Researcher: The target is a GIY-YIG domain-containing protein from Bacteria candidate phyla.

Target sequence: MYYVYILFSKKDGNLYIGYTNDLKRRLREHKSGQSIATRNRLPLLLIHYESYLKWSDAKRREKFLKGGKGRAEFKIQLQDILRELGYKHL

Starting nanobody, numbered sequentially along the chain: QVQLVESGGGLVQPGGSLRLSCAASGFLFSVYEMNWVRQPPGKGLEWVSDIMNLIGIKTYADSVEGRFTIIRDNDKKMVYLQMTSLKTEDTAVYYCARGEFRGAPPGSSGGGDYEGQGTQVTVSS

The predicted pose of the binder on its target:
Amino acid sequence: MYYVYILFSKKDGNLYIGYTNDLKRRLREHKSGQSIATRNRLPLLLIHYESYLKWSDAKRREKFLKGGKGRAEFKIQLQDILRELGYKHL
Amino acid sequence: QVQLVESGGGLVQPGGSLRLSCAASGFLFSVYEMNWVRQPPGKGLEWVSDIMNLIGIKTYADSVEGRFTIIRDNDKKMVYLQMTSLKTEDTAVYYCARGEFRGAPPGSSGGGDYEGQGTQVTVSS
């Protein structure tokens, strides 16, 4: 299984979009401050994940969500949780 | 107001079983990781278990693995700790805590808010 996930940073009010083939291990790395990408953005909350059977489908999804159209999509899809958490780019 | 209310503690004999409950209110329960921590007599806080949101990943301290089970019910906003094969070393005040990814090493007390008085578990002959 291949995963695309979204973390919310309570420190900066913004999102992190990640990809992994081992979601449990990767989330523990974020939790423990072992990820260079997010250790200066703690604390974090997991607000969304998606699973794919194929690496290429997951990778395509990650790329899409990091682009402008993908950001517009998840703001609508996740609007209620993003409002409750105070996401700044709504 | 964030509230966490622990219950279900008591006096049990070694080898006994007990189930702790934690009622949560005042926050978006389903987005947070939930923890059990304990404070043995005369000692500091000791992390016992956590359960992640969404995926339901559970982790346990080495000292309780195989004996304790953490359970969450998002609809009822409840966390439980099912304890079996209890030992005198399990004697402590048990607290539930709301968790976040805060940079603590794996298996350390990666704590959160403690919102109640806890519930006393005493394992004694």
């Amino acid at each position: 299984m291949y995963y695309v996930y979204i973390l919310f940073s309570k420190k900066d009010g913004n999102l992190y979009i990640g990809y992994t083939n081992d979601l449990k291990r990767r989330l523990r790395e974020h939790k423990s401050g072992q990820s260079i990408a997010t250790r200066n953005r703690l604390p974090l909350l997991l607000i969304h994940y998606e699973s794919y059977l194929k690496w290429s489908d997951a990778k395509r999804r990650e790329k899409f969500l990091k682009g402008g159209k993908g950001r517009a999509e998840f703001k609508i899809q996740l609007q209620d949780i993003l409002r409750e958490l105070g996401y700044k780019h709504l | 107001q964030v509230q966490l209310v622990e219950s279900g503690g008591g006096l049990v004999q070694p080898g006994g079983s007990l189930r702790l409950s934690c009622a949560a209110s005042g926050f978006l329960f389903s987005v947070y990781e939930m923890n059990w921590v304990r404070q043995p007599p005369g000692k500091g806080l000791e992390w016992v278990s956590d359960i992640m949101n969404l995926i339901g990943i559970k982790t346990y301290a080495d000292s309780v693995e195989g004996r304790f089970t953490i359970i969450r019910d998002n609809d009822k906003k409840m966390v439980y700790l099912q304890m079996t094969s209890l030992k005198t070393e399990d004697t402590a005040v048990y607290y539930c805590a709301r968790g976040e990814f805060r940079g603590a090493p794996p298996g350390s007390s990666g704590g959160g808010d403690y919102e109640g008085q806890g519930t006393q578990v005493t394992v004694s002959s």

Modeller: Every structure here, and every gain, loss or lack of change in binding, is a computed estimate rather than a measurement.

Researcher: The binder's L54 lies against L46, I47, H48 and Y49 on a target strand. What does L54V do?

Modeller: It is predicted to weaken binding, and the variant has no reliable placement on the target. Valine is still hydrophobic, but it is shorter and branches closer to the backbone, so it probably cannot reach across the strand as leucine does.

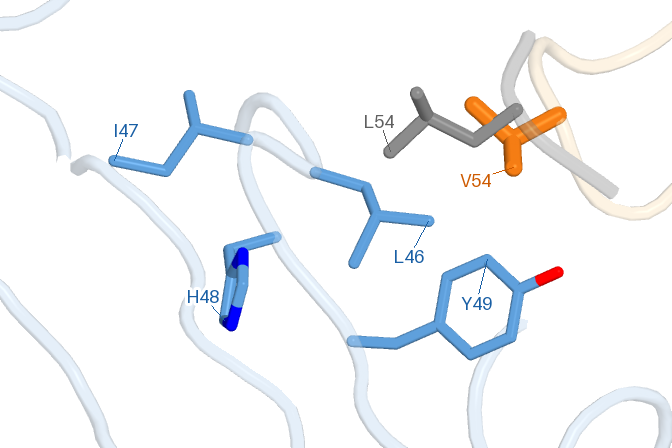
L54V beside target L46, I47, H48 and Y49, with the old side chain gray, the new one orange and target residues blue. Each close-up shows one of several predicted models, with close polar atoms joined by dashes; the text goes by what most predictions agree on, which may be fewer bonds.

Researcher: What about R102S? The binder's arginine only grazes target K31, L42 and P43.

Modeller: Predicted affinity rises, and this variant becomes the parent sequence. Serine makes the same marginal contacts, so they do not explain the gain. Removing a positive charge near the target's K31 may ease some repulsion.

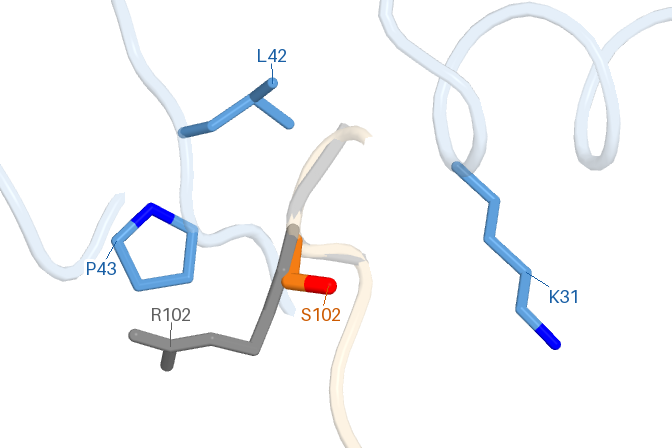
R102S with target K31, L42 and P43.

Researcher: In the binder, N53 hydrogen-bonds to the backbone of target L46, and I57 rests on target K24. How does N53A+I57D fare?

Modeller: It is a better predicted binder, and both changes are carried forward. A53 gives up the hydrogen bond and hardly reaches L46. D57 stays against K24, forms salt bridges with target K24 and R28, and makes a backbone hydrogen bond to R28. Nearby, the binder's D50 gains a salt bridge with R28, while its M52 settles against R28 and its I55 against K24. An acid plausibly suits this positively charged helix face, though neither change is tested alone.

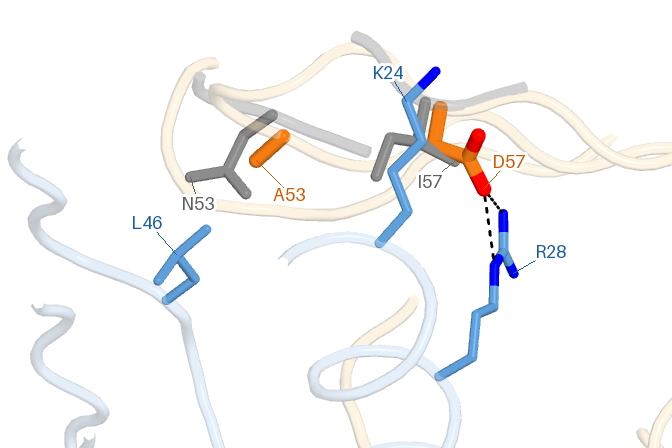
N53A+I57D with target K24, R28 and L46.

Researcher: The binder's M52 touches target L27 and R28. Its F101 sits among target L27, H30, K31 and L44, with a hydrogen bond between its backbone and that of L44. What happens with M52W+F101R?

Modeller: Predicted affinity falls steeply, and no dependable bound structure emerges. Tryptophan may crowd the helix, and arginine would bring a charge into a partly hydrophobic site lined by K31. Either or both could be responsible.

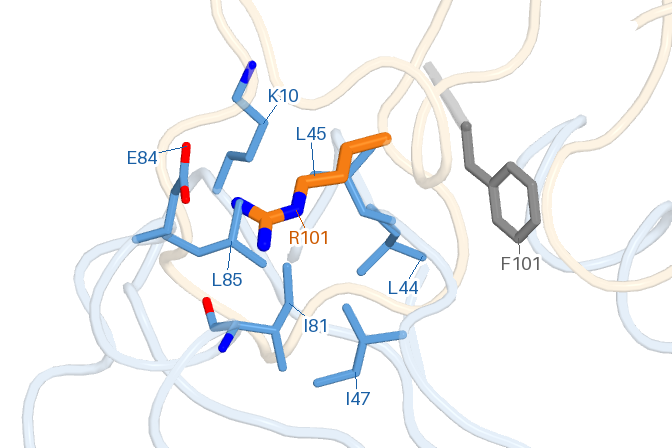
F101R from M52W+F101R, overlaid on the parent's pose, with target residues including K10, L44, L45 and I47.

Researcher: And V31M, where the binder's valine leans on target L45?

Modeller: By the model, that variant is far less likely to bind, and its contacts are uncertain. A compact valine may fit against this strand in a way that the longer, more flexible methionine cannot, even though both are nonpolar.

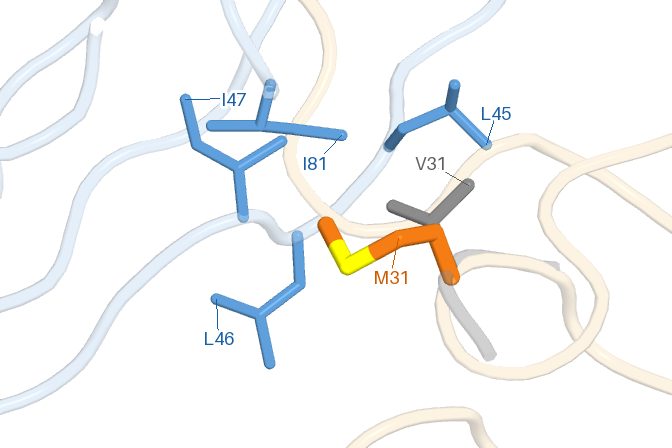
V31M overlaid on the parent's pose, with target L45, L46, I47 and I81.

Researcher: E100P+F101R replaces the binder's E100, which forms a salt bridge with target K10 and touches P43, along with the phenylalanine between the target's helix and L44. What is the result?

Modeller: The pair is predicted to impair binding severely, leaving no trustworthy pose. Proline removes the acid facing K10 and restricts the backbone next to the hydrogen bond with L44. That could be costly, but F101R appears in both failed pairs, so proline's share is unknown.

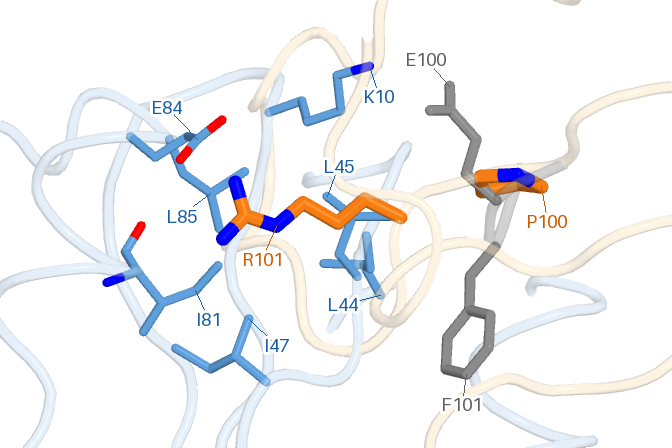
E100P+F101R overlaid on the parent's pose, with target residues including K10, L44, L45 and I47.

Researcher: The binder's L28 contacts I81 and E84 on a target helix. How does L28R compare with the parent sequence?

Modeller: It is a much poorer predicted binder, with no settled position on the target. Arginine could in principle pair with E84, but no benefit shows. Leucine's nonpolar surface may simply suit this spot better than a long, charged side chain.

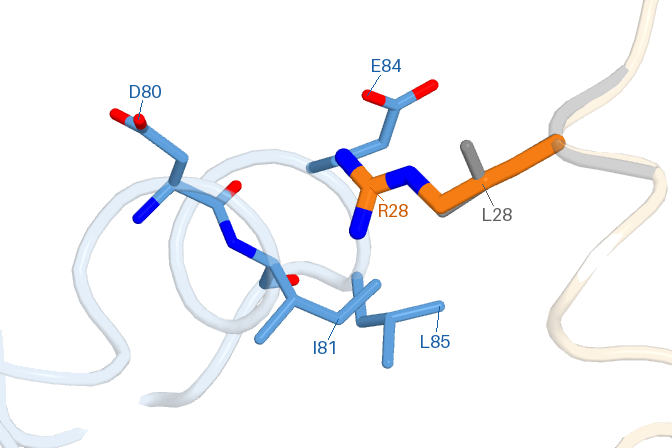
L28R overlaid on the parent's pose, with target D80, I81, E84 and L85.

Researcher: What does F101V do on its own? The binder's ring touches target L27, H30, K31 and L44.

Modeller: It is predicted to weaken binding greatly, and the complex can no longer be modelled with confidence. Valine is much smaller and probably leaves empty the space that the ring fills between helix and strand.

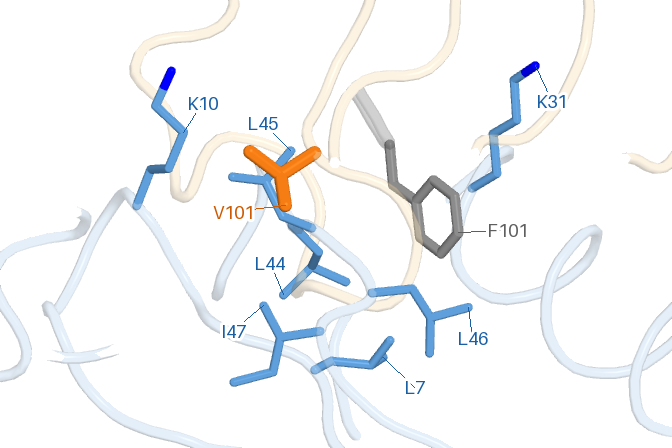
F101V overlaid on the parent's pose, with target residues including L7, K31, L44 and L46.

Researcher: And F101L, which puts leucine in place of that same ring between target L27 and L44?

Modeller: Predicted affinity again drops sharply, without a reliable pose. Leucine is larger than valine and strongly hydrophobic, which suggests that a greasy side chain is not enough. The site seems to need phenylalanine's reach or its flat shape.

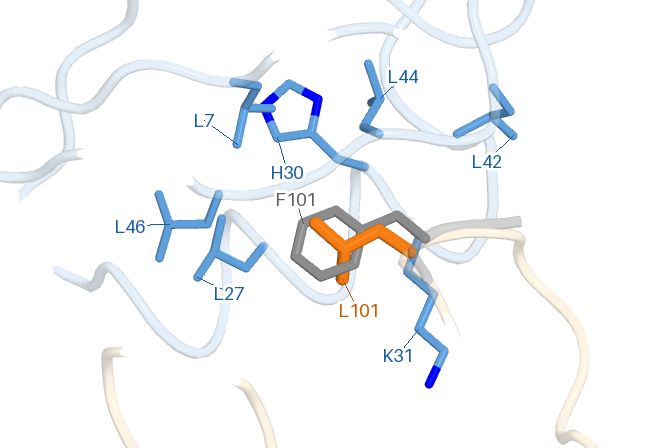
F101L with target residues including L27, H30, K31 and L44.

Researcher: In the parent sequence, I55 nestles against target K24, L27 and Y49. What comes of I55V?

Modeller: The model makes it much less likely to bind and gives no firm picture of its contacts. Valine is only one carbon smaller, so I infer that isoleucine's extra reach helps it span the gap between the target's helix and Y49.

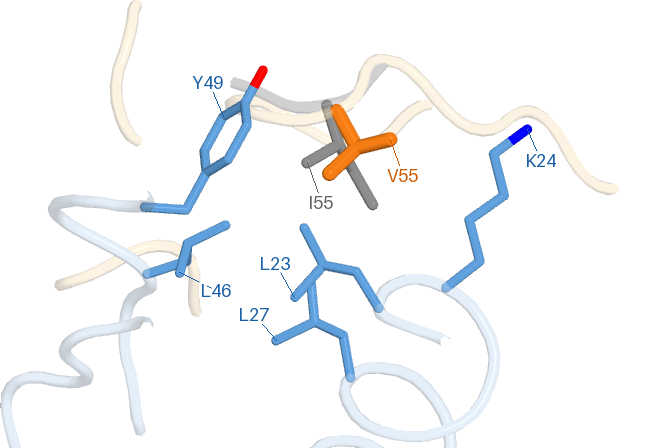
I55V overlaid on the parent's pose, with target L23, K24, L27, L46 and Y49.

Researcher: I55Y puts an aromatic ring where that isoleucine meets target K24, L27 and Y49. How does it do?

Modeller: This too is a far poorer predicted binder, and its placement is unresolved. Tyrosine may be too bulky, or its hydroxyl may lack a partner. Together with I55V, it suggests a closely fitted site that tolerates little change in size.

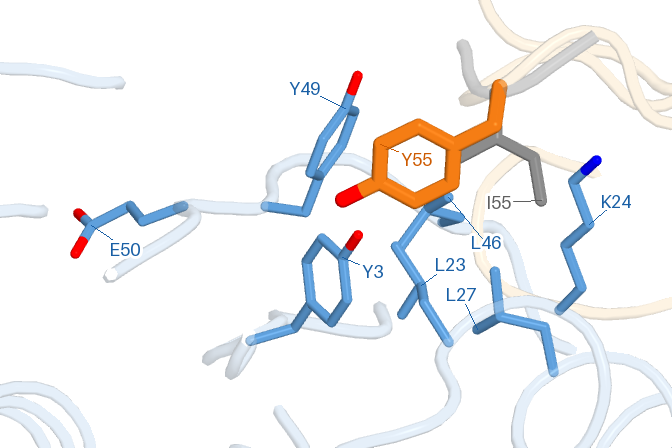
I55Y overlaid on the parent's pose, with target residues including L23, K24, L27 and Y49.

Researcher: What about E100F? The binder's glutamate pairs with target K10 and lies against P43.

Modeller: Predicted affinity falls a long way. The ring does make contact with target K10, P43 and L45, but the salt bridge is gone. The binder also loses V31's contact with target L45, L54's with target I47, and D57's backbone hydrogen bond to target R28. Added nonpolar surface apparently cannot replace the charge pair, and it may shift the rest of the interface.

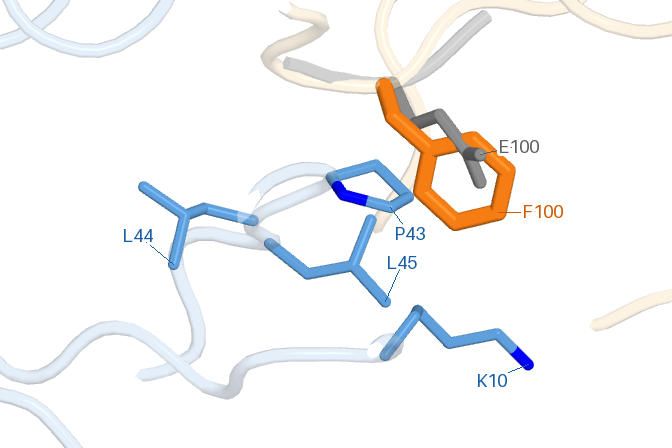
E100F with target K10, P43, L44 and L45.

Researcher: The binder's T59 rests against target R28. What is the effect of T59H?

Modeller: It is predicted to impair binding heavily, and no clear bound arrangement remains. In the parent, R28 also meets the binder's D50, M52 and D57, so a ring in place of the small threonine might disturb several interactions at once.

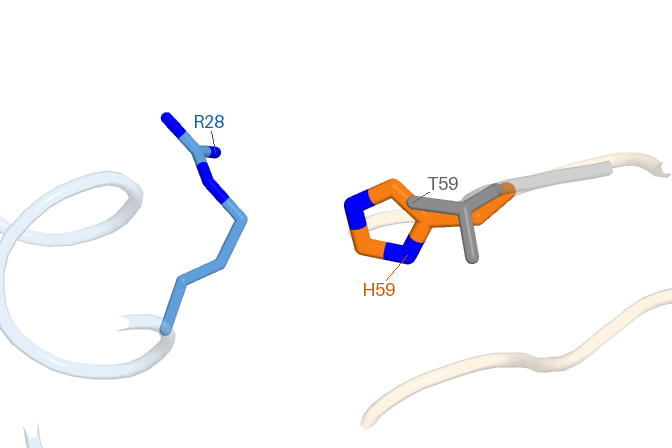
T59H with target R28.

Researcher: The binder's G103 shares a backbone-to-backbone hydrogen bond with target K31. How does G103F turn out?

Modeller: It is far less likely to bind, by the model, with no dependable pose. Glycine allows a close approach and backbone angles that other residues disfavor. A large side chain could interfere with either and so cost the hydrogen bond.

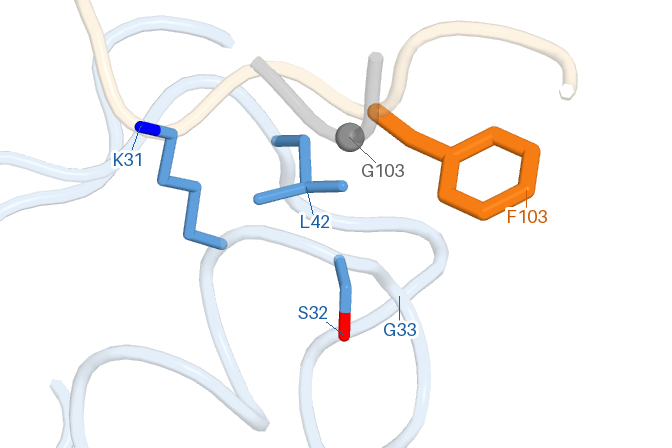
G103F with target K31, S32, G33 and L42.

Researcher: And E33Y? The binder's glutamate lies along target K31 and forms a salt bridge with it.

Modeller: This is a poorer predicted binder than the parent sequence. Tyrosine still touches K31 but cannot make the salt bridge, and the binder's V31 loses contact with target L45. As at position 100, an acid seems to serve a target lysine better than an aromatic ring does.

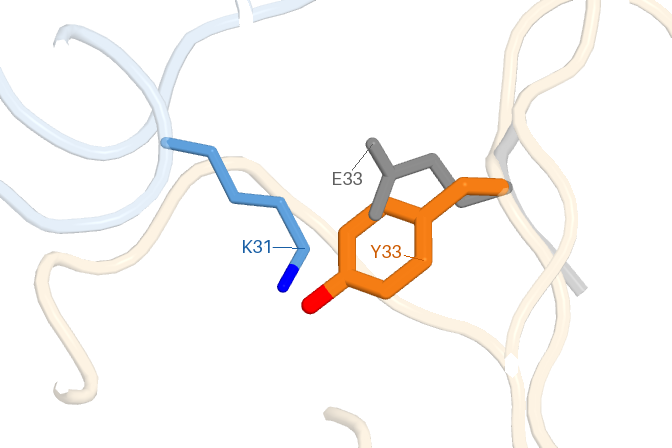
E33Y with target K31.

Researcher: F101E puts an acid where the binder's ring meets target L27, H30, K31 and L44. What does the model say?

Modeller: Predicted affinity plunges, and the variant cannot be placed reliably. Although K31 is close, glutamate would also face the two leucines. Shedding water from a charge there, while losing the ring's packing, probably costs more than any pairing could return.

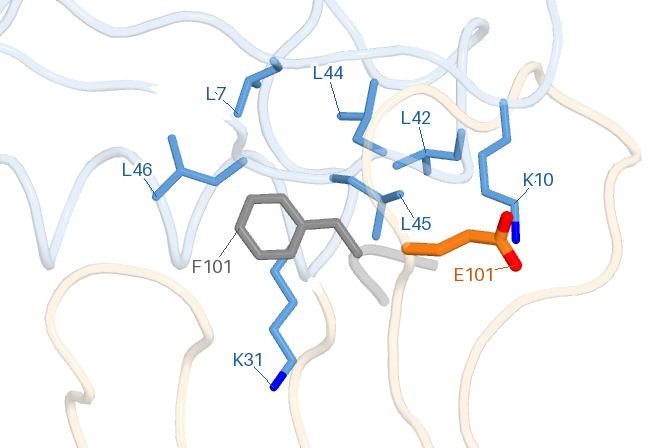
F101E overlaid on the parent's pose, with target residues including L7, K31, L44 and L46.

Researcher: How about F101I, with isoleucine replacing the ring between the target's helix and L44?

Modeller: It is predicted to weaken binding drastically, and its contacts are undefined. Isoleucine, leucine and valine all fare badly here, which supports the idea that a branched aliphatic side chain cannot fill the space as a flat ring does.

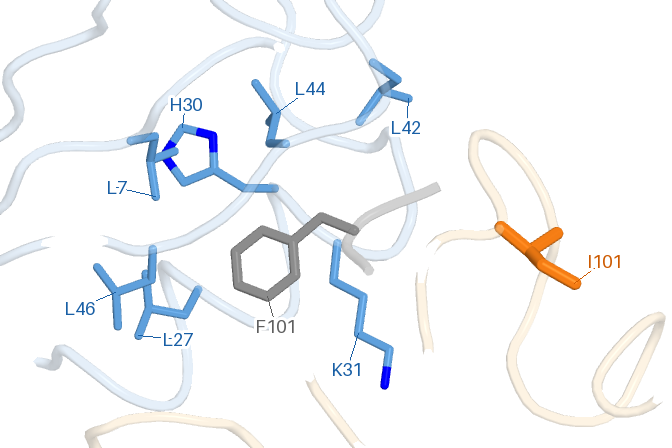
F101I overlaid on the parent's pose, with target residues including L27, H30, K31 and L44.

Researcher: The binder's G112 has no consistent contact with the target. What happens with G112L?

Modeller: It is predicted to strengthen binding greatly and joins the parent sequence. L112 has no consistent target contact either. Elsewhere, the binder's P106 gains contact with target S32, while its L28 loses target I81 and its L54 loses target I47. These shifts do not explain so large a gain. Replacing a glycine might steady the long loop that carries the binder's E100, F101 and G103, but that is conjecture.

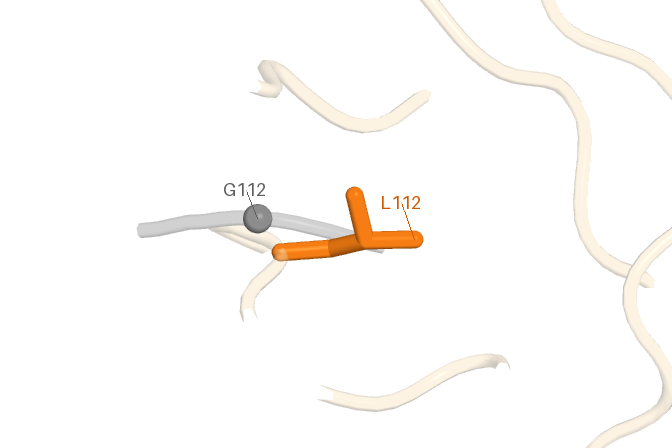
G112L, with no target residue near enough to be drawn.

Researcher: In this parent sequence, I55 touches target K24, L27 and Y49, and F101 touches target L7, L27, H30, K31 and L44. What does I55V+F101Y do?

Modeller: It gives a much poorer predicted binder. Y101 keeps the ring's contacts and the backbone hydrogen bond with L44, while V55 keeps L27 and Y49 but trades K24 for target L23. The binder's L28 regains target I81, and its L54 regains target I47 but loses H48. Its V31 and T59 come away from target L45 and R28, respectively. I55V alone is very damaging in the earlier parent and could account for this, so the effect of tyrosine's hydroxyl remains open.

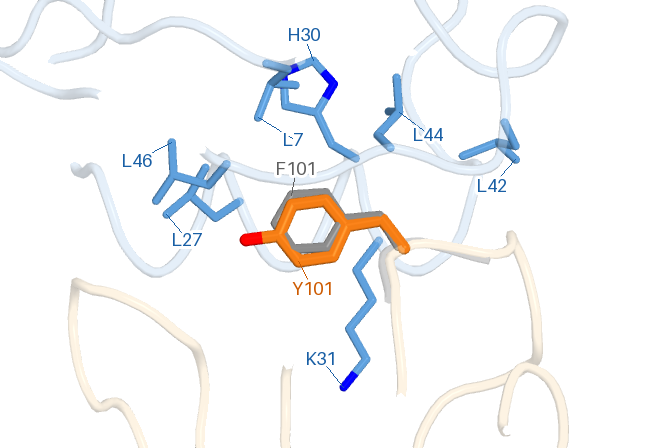
F101Y from I55V+F101Y, with target residues including L7, L27, H30, K31 and L44.

Researcher: Which variant ranks highest overall?

Modeller: The one carrying N53A+I57D+R102S+G112L. It is a far better predicted binder than the starting nanobody, and its interface is modelled with confidence.

Its sequence: QVQLVESGGGLVQPGGSLRLSCAASGFLFSVYEMNWVRQPPGKGLEWVSDIMALIGDKTYADSVEGRFTIIRDNDKKMVYLQMTSLKTEDTAVYYCARGEFSGAPPGSSGGLDYEGQGTQVTVSS

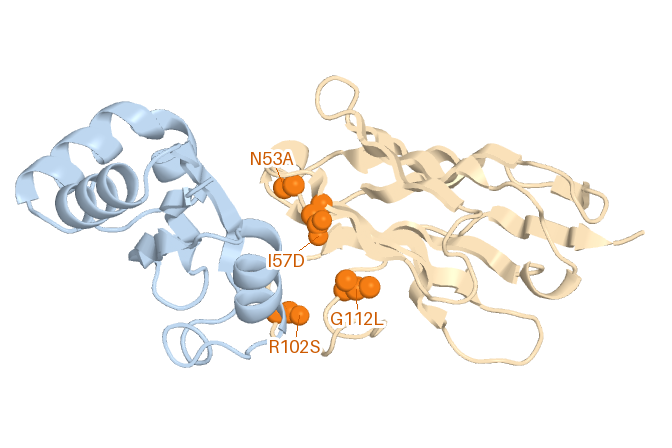
The whole final complex, with the target pale blue, the binder pale orange and side chains that differ from the start as orange spheres.

Researcher: What does this target want from a binder?

Modeller: The predictions favor closely fitted hydrophobic side chains across its helix and strand. The binder's F101 sits among target L7, L27, H30, K31 and L44, its I55 spans target K24, L27 and Y49, and its L54 covers target L46, H48 and Y49. Around these, the binder's M52 meets target L27 and R28, its V31 and Y32 meet target L45, and its L28 meets target E84.

They also favor acids facing the target's basic residues: binder E33 with target K31, D50 with R28 and K31, D57 with K24 and R28, and E100 with K10. Small residues suit the close approaches, with threonine at binder position 59 and glycine at 103, whose backbone bonds to target K31. Serine is preferred to arginine at 102, and leucine to glycine at 112, despite little or no contact. Alanine at 53 is supported only alongside D57.

The predictions argue against aliphatic or acidic replacements for the binder's F101, and probably arginine too. They also disfavor shortening L54, resizing I55, putting arginine at 28, adding bulk at 31, 59 or 103, and trading the acid at 33 or 100 for an aromatic ring.